The target was a glycosyltransferase family 2 protein from Acinetobacter, possibly a single domain of it.

Target sequence: MYISIGIPFFNAEKYLEDAIKSVLAQTFQNWELILVDDGSIDRSLEIARSFNDPRIRIIADGHNRRLAYRLNQIIN

Starting antibody Fv, with heavy chain (HC) and light chain (LC) each numbered sequentially: VH: QVQLQQPGAELVKPGASVKLSCKASGYTITRYPINWVKQRPGQGLEWIGNIYTRVDLANYNERFKSKATLTVDTSSSTAYMQLSSLTSDDSAVYYCARLPSQYTDEDYWGQGTLVTVSA VL: EIVMTQAAPSVPVTPGESVSISCRSSKSLMLSNGESLLYWFLQRPGQSPQLLIYRASNRYSGVPDRFSGSGSGTAFTLRISRVEAEDVGVYYCLQVRVVPPTFGAGTKLELK

Co-folded model of the target and the binder:
């Protein structure tokens, strides 16, 4: 079984590390994590990129397009 | 200057354990994972595992899951690999490294620690 | 697990010649953006490995322009034009597309 997990984020430097940690700590390994930045200006992108895990994909276009747009981007 | 400093050699007896160190300088150790790589004399490179230093979680090659334990002490900027139940097959050079990935186009390697397992 | 195959264990060369070293993967290394997560390293005698080429075709900083990488997907080539004595060593390909990352077995470049 293969699970895709999508997390949109904006200025989430205070909680993003814990969210990623919880996915990395899963006992099953057949997942991908899609992190979609909605134009963060804090340390969120730095934190997301620091994991360097091939199961983690980061999408960042530098624009704040709001949650609904980013959720549609993840589904597609 | 980013550096990963490793001791040059360890001589150990069969059945014992050894804990190899990798001291990071020139960057904040929590910013990048530390990888460990094995190379037997005259042989190729094998990835042992890495440690996500930001969250203190290790990820292992299945071949090494019962052999290696990866830890990090962020206060001393030092990563560790413990090798257990040593046999002659464990005699090798062990590198710590920052490896390239999708988001990192650089590498940094320690000089390697030669582990020799002999009676 | 992705198996990386470097079919030639060694390649003898005369200084000044050009040489190509092949690497194949058992599965595609390509991302959706078309980049391949394939890396070339050189390990000179007595030294740690060092990065030469990142993401299949990009020369790492400080690497002479006689080194070039090409290929995508499952088949990759490192080309060394005008081989010099300092190019002697073992060349490894590495994939980081999936866990575990895996190296090819290496291709030793020897002067004849």
């Amino acid at each position: 079984m293969y699970i895709s997990i999508g997390i949109p984020f904006f200025n989430a430097e205070k909680y993003l590390e814990d969210a990623i940690k919880s996915v990395l700590a899963q006992t099953f390994q057949n997942w991908e994590l899609i992190l979609v930045d909605d134009g963060s200006i804090d340390r969120s992108l730095e934190i997301a990129r620091s994991f360097n895990d091939p199961r983690i994909r980061i999408i960042a276009d530098g624009h704040n397009r709001r949650l609904a747009y980013r959720l549609n981007q993840i589904i597609n | 200057q980013v550096q990963l400093q490793q001791p040059g050699a360890e001589l150990v007896k069969p059945g014992a354990s050894v804990k190899l160190s990798c001291k990071a300088s020139g960057y904040t150790i929590t910013r990048y994972p530390i990888n460990w790589v094995k190379q037997r004399p005259g042989q190729g490179l094998e990835w042992i595992g890495n440690i996500y230093t930001r969250v203190d979680l290790a990820n292992y090659n299945e071949r090494f899951k019962s052999k290696a334990t990866l830890t990090v002490d962020t206060s001393s900027s030092t990563a560790y690999m413990q090798l257990s139940s040593l046999t002659s097959d464990d005699s090798a050079v062990y590198y710590c490294a920052r490896l390239p990935s999708q988001y990192t186009d650089e590498d940094y390697w320690g000089q390697g620690t030669l582990v020799t397992v002999s009676a | 697990e992705i198996v990386m195959t470097q079919a030639a264990p060694s390649v003898p060369v005369t200084p000044g010649e050009s040489v190509s070293i092949s690497c194949r993967s058992s599965k595609s290394l390509m991302l959706s953006n078309g980049e391949s997560l394939l890396y070339w390293f050189l390990q000179r005698p007595g030294q740690s490995p060092q990065l030469l080429i990142y993401r299949a075709s990009n020369r790492y900083s400080g690497v002479p322009d006689r080194f070039s990488g090409s290929g995508s997907g499952t088949a990759f080539t490192l080309r060394i034009s005008r081989v010099e004595a300092e190019d002697v060593g073992v060349y490894y390909c590495l994939q980081v597309r999936v866990v575990p990352p895996t190296f090819g077995a290496g291709t030793k470049l020897e002067l004849k």

All structures and binding outcomes here were predicted by computer, not measured.

## Round 1: HC 52, 57 and 103

Swapping HC tyrosine 52 to leucine, leucine 57 to lysine and tyrosine 103 to arginine lowered predicted affinity. In the baseline, HC Tyr52 lay against the target's Leu24 and Phe51 and hydrogen-bonded to Asp53. HC Leu57 covered target Leu24 and Ala25, while HC Tyr103 met Arg49 and Ile58. New positive charges may have suited neither spot, but the variant could not be placed reliably.

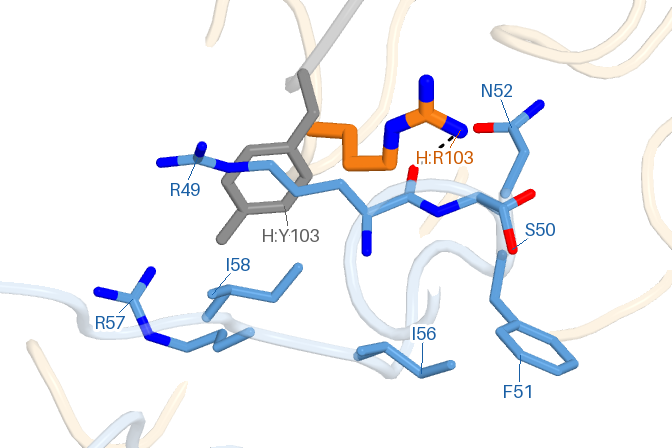
HC tyrosine 103 to arginine near target Arg49 and Ile58, with the old side chain gray, the new one orange and target residues blue. The close-ups each come from a single predicted structure, whose polar contacts are dashed; the text follows the consensus of the predictions, so the two can differ.

## Round 2: HC 52

With HC tyrosine 52 changed to histidine, predicted affinity held steady, and the baseline stayed. Histidine also offers a ring that can hydrogen-bond, although the pose was too uncertain to show whether it reached target Asp53.

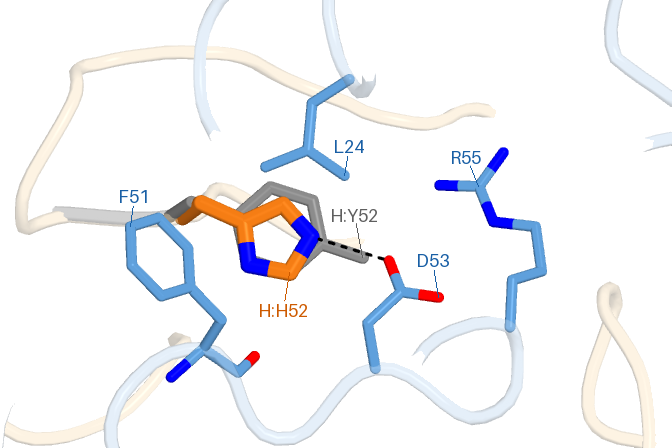
HC tyrosine 52 to histidine, with target Leu24, Phe51 and Asp53.

## Round 3: HC 31, 55 and 59

Predicted affinity fell after swapping HC arginine 31 to isoleucine, valine 55 to threonine and asparagine 59 to glutamine. HC Arg31 had formed a salt bridge with target Glu46, HC Val55 had nestled against Glu17, Lys21 and Phe51, and HC Asn59 had been peripheral. Threonine may have been too polar beside Phe51, though no dependable pose supported this.

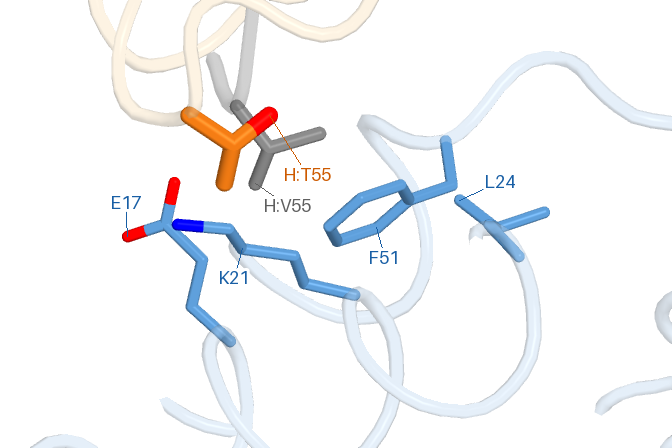
HC valine 55 to threonine, with target Glu17, Lys21 and Phe51.

## Round 4: HC 54

Changing HC arginine 54 to glutamine left predicted affinity about level, so it was not adopted. Glutamine kept the hydrogen bond to target Ser50 and the packing on Glu17 and Phe51. It lost the Glu17 salt bridge and the Ile47 contact, but removed a positive charge near target Arg43, which perhaps compensated.

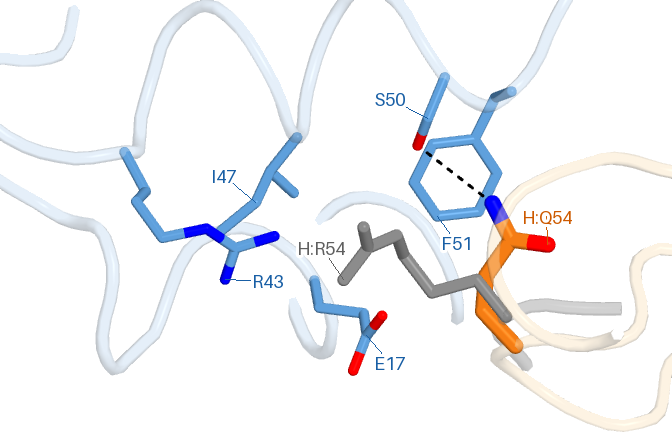
HC arginine 54 to glutamine, with target Glu17, Arg43, Ser50 and Phe51.

## Round 5: HC 55

The swap of HC valine 55 to leucine brought predicted affinity down. No clear pose emerged, but since both residues are hydrophobic, the space beside target Lys21 and Phe51 probably suited valine's compact shape.

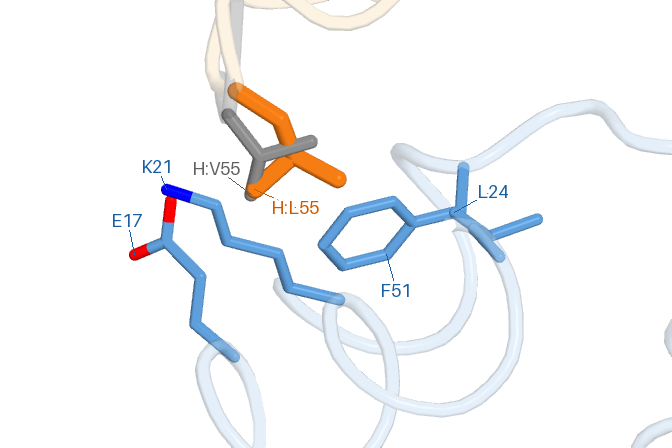
HC valine 55 to leucine, with target Glu17, Lys21 and Phe51.

## Round 6: HC 52, 54 and 57

HC tyrosine 52 to phenylalanine, arginine 54 to glycine and leucine 57 to phenylalanine together reduced predicted affinity. The first two removed the groups that had bonded to target Asp53, Glu17 and Ser50, and the third added bulk where leucine had met Leu24 and Ala25. Any could have mattered, and the pose was unresolved.

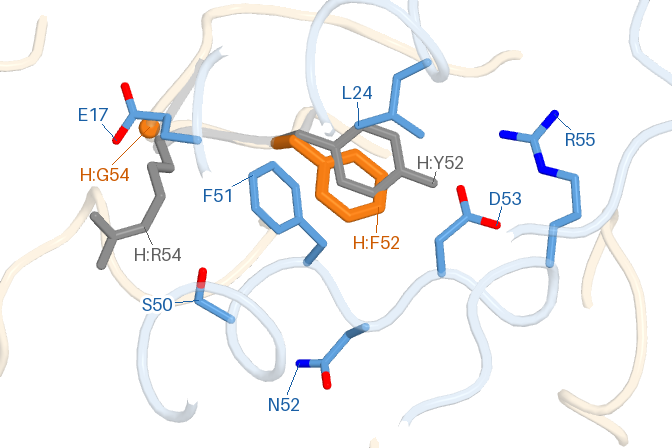
HC tyrosine 52 to phenylalanine and arginine 54 to glycine, laid onto the baseline pose near target Glu17, Ser50 and Asp53.

## Round 7: HC 52 and 104, LC 99

Predicted affinity dropped with HC tyrosine 52 to lysine, HC threonine 104 to serine and LC valine 99 to tyrosine. HC Thr104 had hydrogen-bonded to target Asn52, and LC Val99 had rested on Pro54. Lysine could in principle pair with target Asp53, but it lacks a flat ring to lay against Leu24 and Phe51. The new contacts were uncertain.

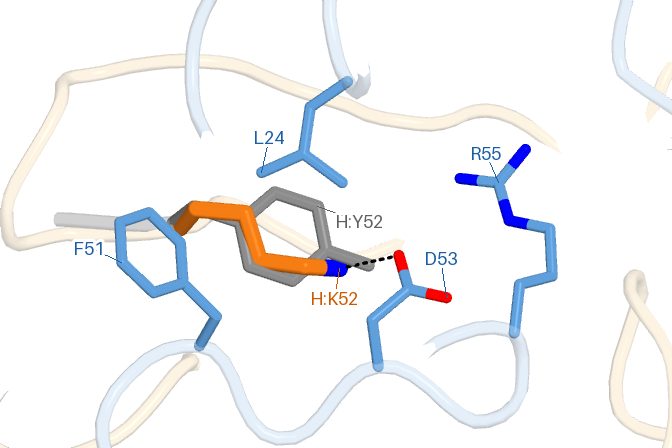
HC tyrosine 52 to lysine, with target Leu24, Phe51 and Asp53.

## Round 8: HC 31, 52 and 57

Combining HC arginine 31 to valine, tyrosine 52 to glutamate and leucine 57 to isoleucine made predicted affinity fall. Glutamate may have been repelled by target Asp53, tyrosine's former partner, but without a trustworthy pose the three effects could not be separated.

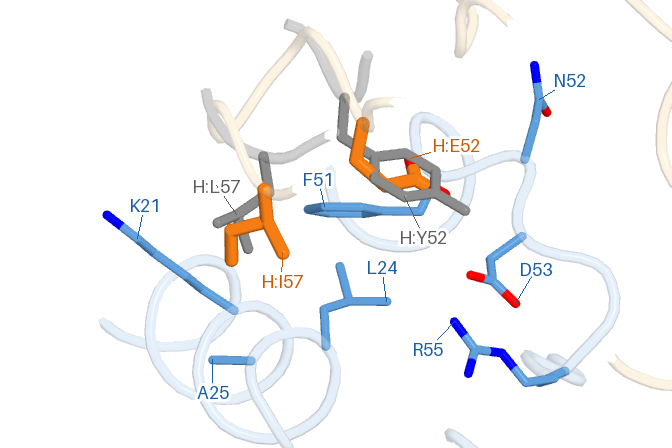
HC tyrosine 52 to glutamate and leucine 57 to isoleucine, with target Leu24, Ala25 and Asp53.

## Round 9: HC 31 and 32, LC 98

After HC arginine 31 to asparagine, HC tyrosine 32 to phenylalanine and LC valine 98 to serine, predicted affinity rose, and all three entered the baseline. The salt bridge to target Glu46 disappeared, so it was evidently dispensable here. The new side chains only grazed the target, while LC Val99 gained contact with target Arg55. These changes did not clearly explain the rise.

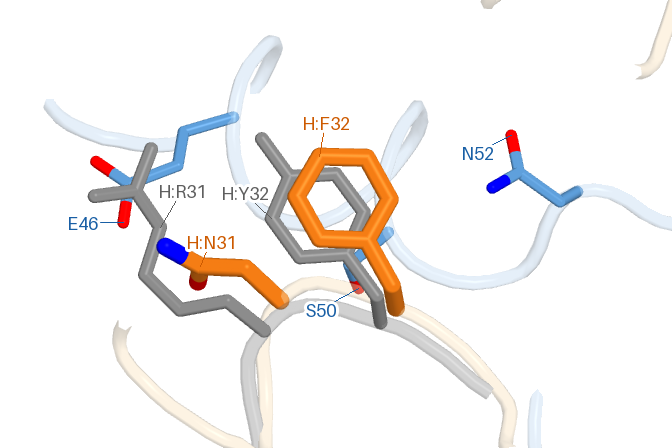
HC arginine 31 to asparagine and tyrosine 32 to phenylalanine, with target Glu46, Ser50 and Asn52.

## Round 10: HC 55

Taking HC valine 55 to tryptophan sent predicted affinity sharply down. The model could not settle on a pose, but the larger fall than with leucine suggested limited room against the target's helical residues Glu17, Lys21 and Phe51.

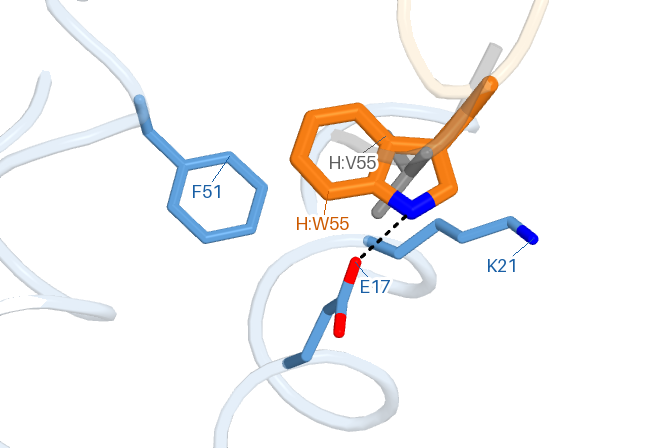
HC valine 55 to tryptophan, with target Glu17, Lys21 and Phe51.

## Round 11: HC 54 and 103, LC 97

Predicted affinity fell steeply with HC arginine 54 to tyrosine, HC tyrosine 103 to leucine and LC arginine 97 to threonine. A rigid ring may have fitted poorly where flexible HC Arg54 had reached target Glu17 and Ser50. Leucine also could not offer a side-chain hydrogen bond to the target's Ile58 backbone. LC Arg97 had only brushed target Pro54, and the variant's placement was unreliable.

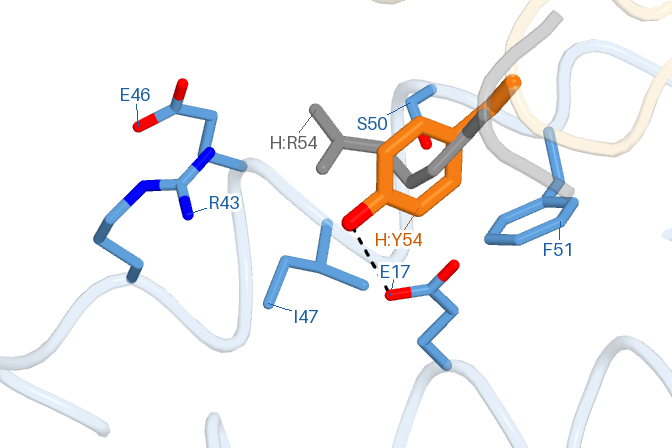
HC arginine 54 to tyrosine, with target Glu17, Ser50 and Phe51.

## Round 12: HC 54 and 103, LC 97

Swapping HC arginine 54 to lysine, HC tyrosine 103 to threonine and LC arginine 97 to proline caused a large fall in predicted affinity. Lysine preserved the charge, but threonine may have been too short to reach target Ile58, and proline may have distorted the LC loop. With no convincing pose, the cause stayed open.

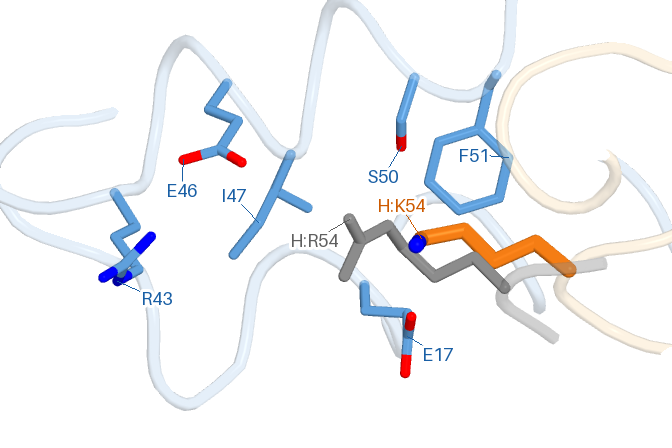
HC arginine 54 to lysine, with target Glu17, Arg43 and Ser50.

## Round 13: HC 33

HC proline 33 to glycine raised predicted affinity and joined the baseline. Proline had pressed on target Phe51 and Asn52, whereas glycine scarcely reached Asn52, and the antibody shifted. Backbone hydrogen bonds appeared from HC Leu99 to target Asn52 and from LC Ser28 to target Tyr2, and HC Gln102 met target Arg57. These apparently outweighed the loss of HC Arg54's salt bridge and Ile47 contact, and of LC Val99's contact with Pro54.

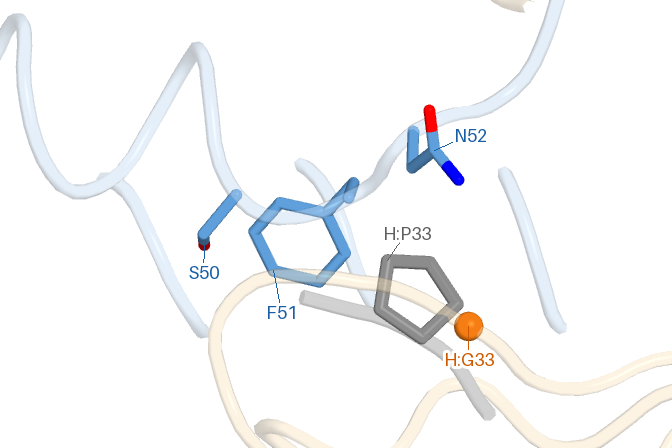
HC proline 33 to glycine, with target Ser50, Phe51 and Asn52.

## Round 14: HC 33, 103 and 104

With HC glycine 33 to proline, tyrosine 103 to glutamate and threonine 104 to aspartate, predicted affinity rose sharply, making this the baseline. Proline again packed on target Asn52. HC Glu103 kept tyrosine's packing and hydrogen bond at target Ile58 but lost the Arg49 contact, and HC Asp104, like the threonine, only skimmed Asn52.

HC Arg54 regained its Glu17 salt bridge while losing some packing. A backbone hydrogen bond to target Asn52 now came from HC Asn31 instead of HC Leu99, and HC Gln102 bonded to the Pro54 backbone. The added negative charge may have suited the target's Arg49 and Arg57, though neither acid formed a salt bridge, and no swap was tested alone.

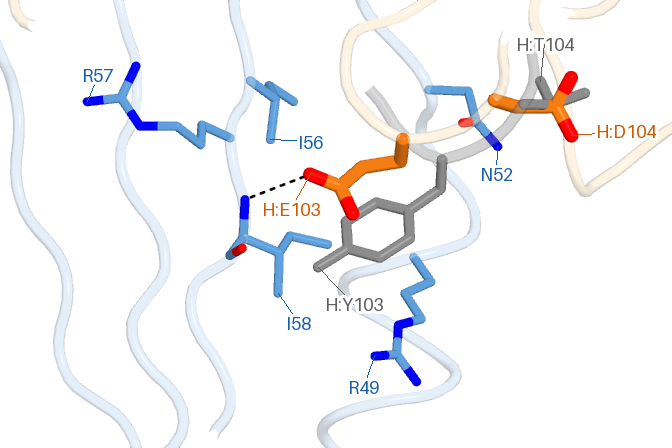
HC tyrosine 103 to glutamate and threonine 104 to aspartate, with target Arg49, Asn52, Arg57 and Ile58.

## Round 15: LC 33

Predicted affinity barely moved with LC asparagine 33 to tyrosine, and the baseline stood. Both side chains lay against target Arg57. Any benefit from the ring may have been offset by LC Ser32 losing its hydrogen bond to that arginine.

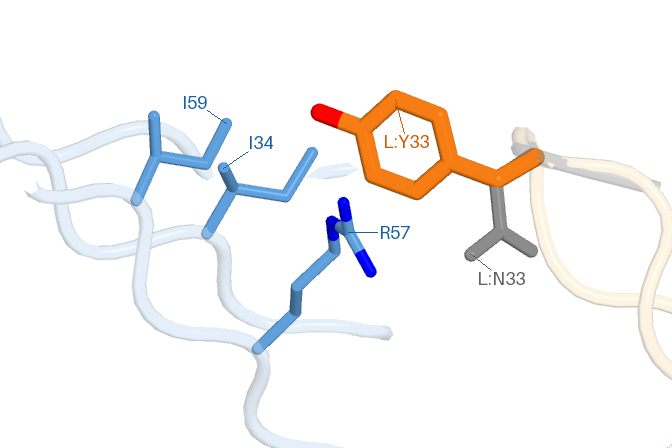
LC asparagine 33 to tyrosine, with target Ile34, Arg57 and Ile59.

## Round 16: HC 31, 52 and 55

HC asparagine 31 to threonine, tyrosine 52 to phenylalanine and valine 55 to aspartate cut predicted affinity heavily. HC Asn31 had bonded through its backbone, which threonine could also do. Likelier causes were the missing tyrosine hydroxyl, by now bonded to target Asp53 and Arg55, and a negative charge beside target Glu17 and Phe51. The pose was too doubtful to confirm either.

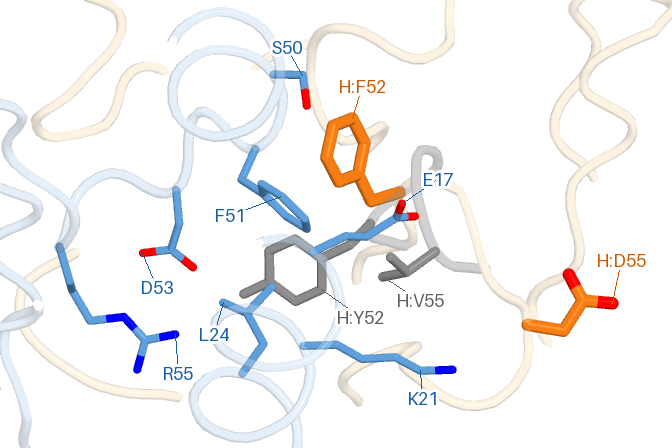
HC tyrosine 52 to phenylalanine and valine 55 to aspartate, laid onto the baseline pose near target Glu17, Phe51, Asp53 and Arg55.

## Round 17: LC 32

Swapping LC serine 32 to threonine left predicted affinity essentially unchanged, and serine stayed. Threonine preserved the hydrogen bonds to target Glu32 and Arg57, and its extra packing on Glu32 brought no evident benefit.

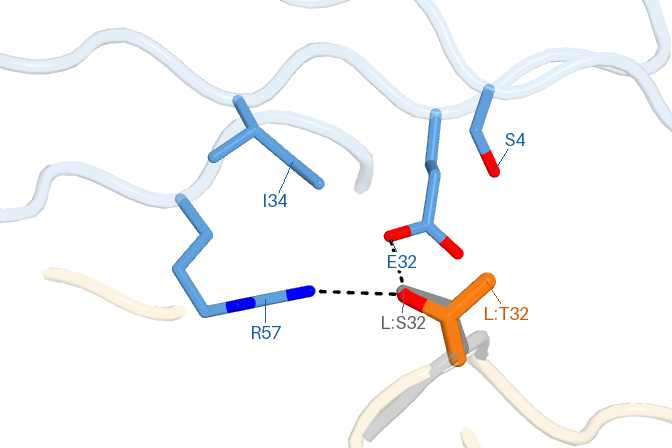
LC serine 32 to threonine, with target Glu32 and Arg57.

## What the predictions favored

The best design came from round 14, with a confidently modelled interface and predicted affinity far above the start. It carried HC Asn31, Phe32, Glu103 and Asp104 and LC Ser98, with HC Pro33 restored.

Final sequence: VH: QVQLQQPGAELVKPGASVKLSCKASGYTITNFPINWVKQRPGQGLEWIGNIYTRVDLANYNERFKSKATLTVDTSSSTAYMQLSSLTSDDSAVYYCARLPSQEDDEDYWGQGTLVTVSA VL: EIVMTQAAPSVPVTPGESVSISCRSSKSLMLSNGESLLYWFLQRPGQSPQLLIYRASNRYSGVPDRFSGSGSGTAFTLRISRVEAEDVGVYYCLQVRSVPPTFGAGTKLELK

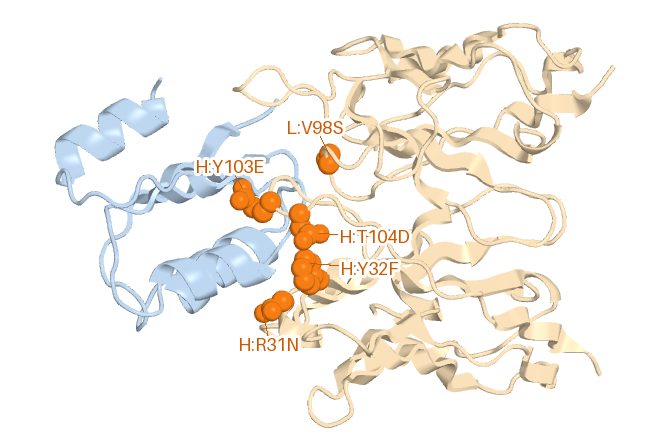
The final complex, with the target pale blue, the binder pale orange and side chains that differ from the start as orange spheres.

Against the target's helices, the predictions favored compact valine at HC 55, with leucine retained at HC 57 over Leu24 and Ala25. HC 54 suited a flexible hydrogen-bonding residue, arginine or glutamine, that reached target Ser50. HC 52 suited a polar ring: tyrosine bonded to target Asp53 and Arg55, and histidine appeared tolerable.

The target's Asn52 loop was held by HC 31 to 33 and HC Ser101, and its neighboring strand by HC Gln102 and Glu103. Acidic residues at HC 103 and 104 were favored as a pair, alongside HC Pro33. At LC 32, a small hydroxyl side chain served target Glu32 and Arg57.

The clearest thing to avoid was extra bulk at HC 55. Polar residues there, and HC 52 residues lacking a polar ring, also fared poorly, though only in combination with other swaps. Salt bridges did not always need protecting, since predicted affinity rose in rounds that gave one up.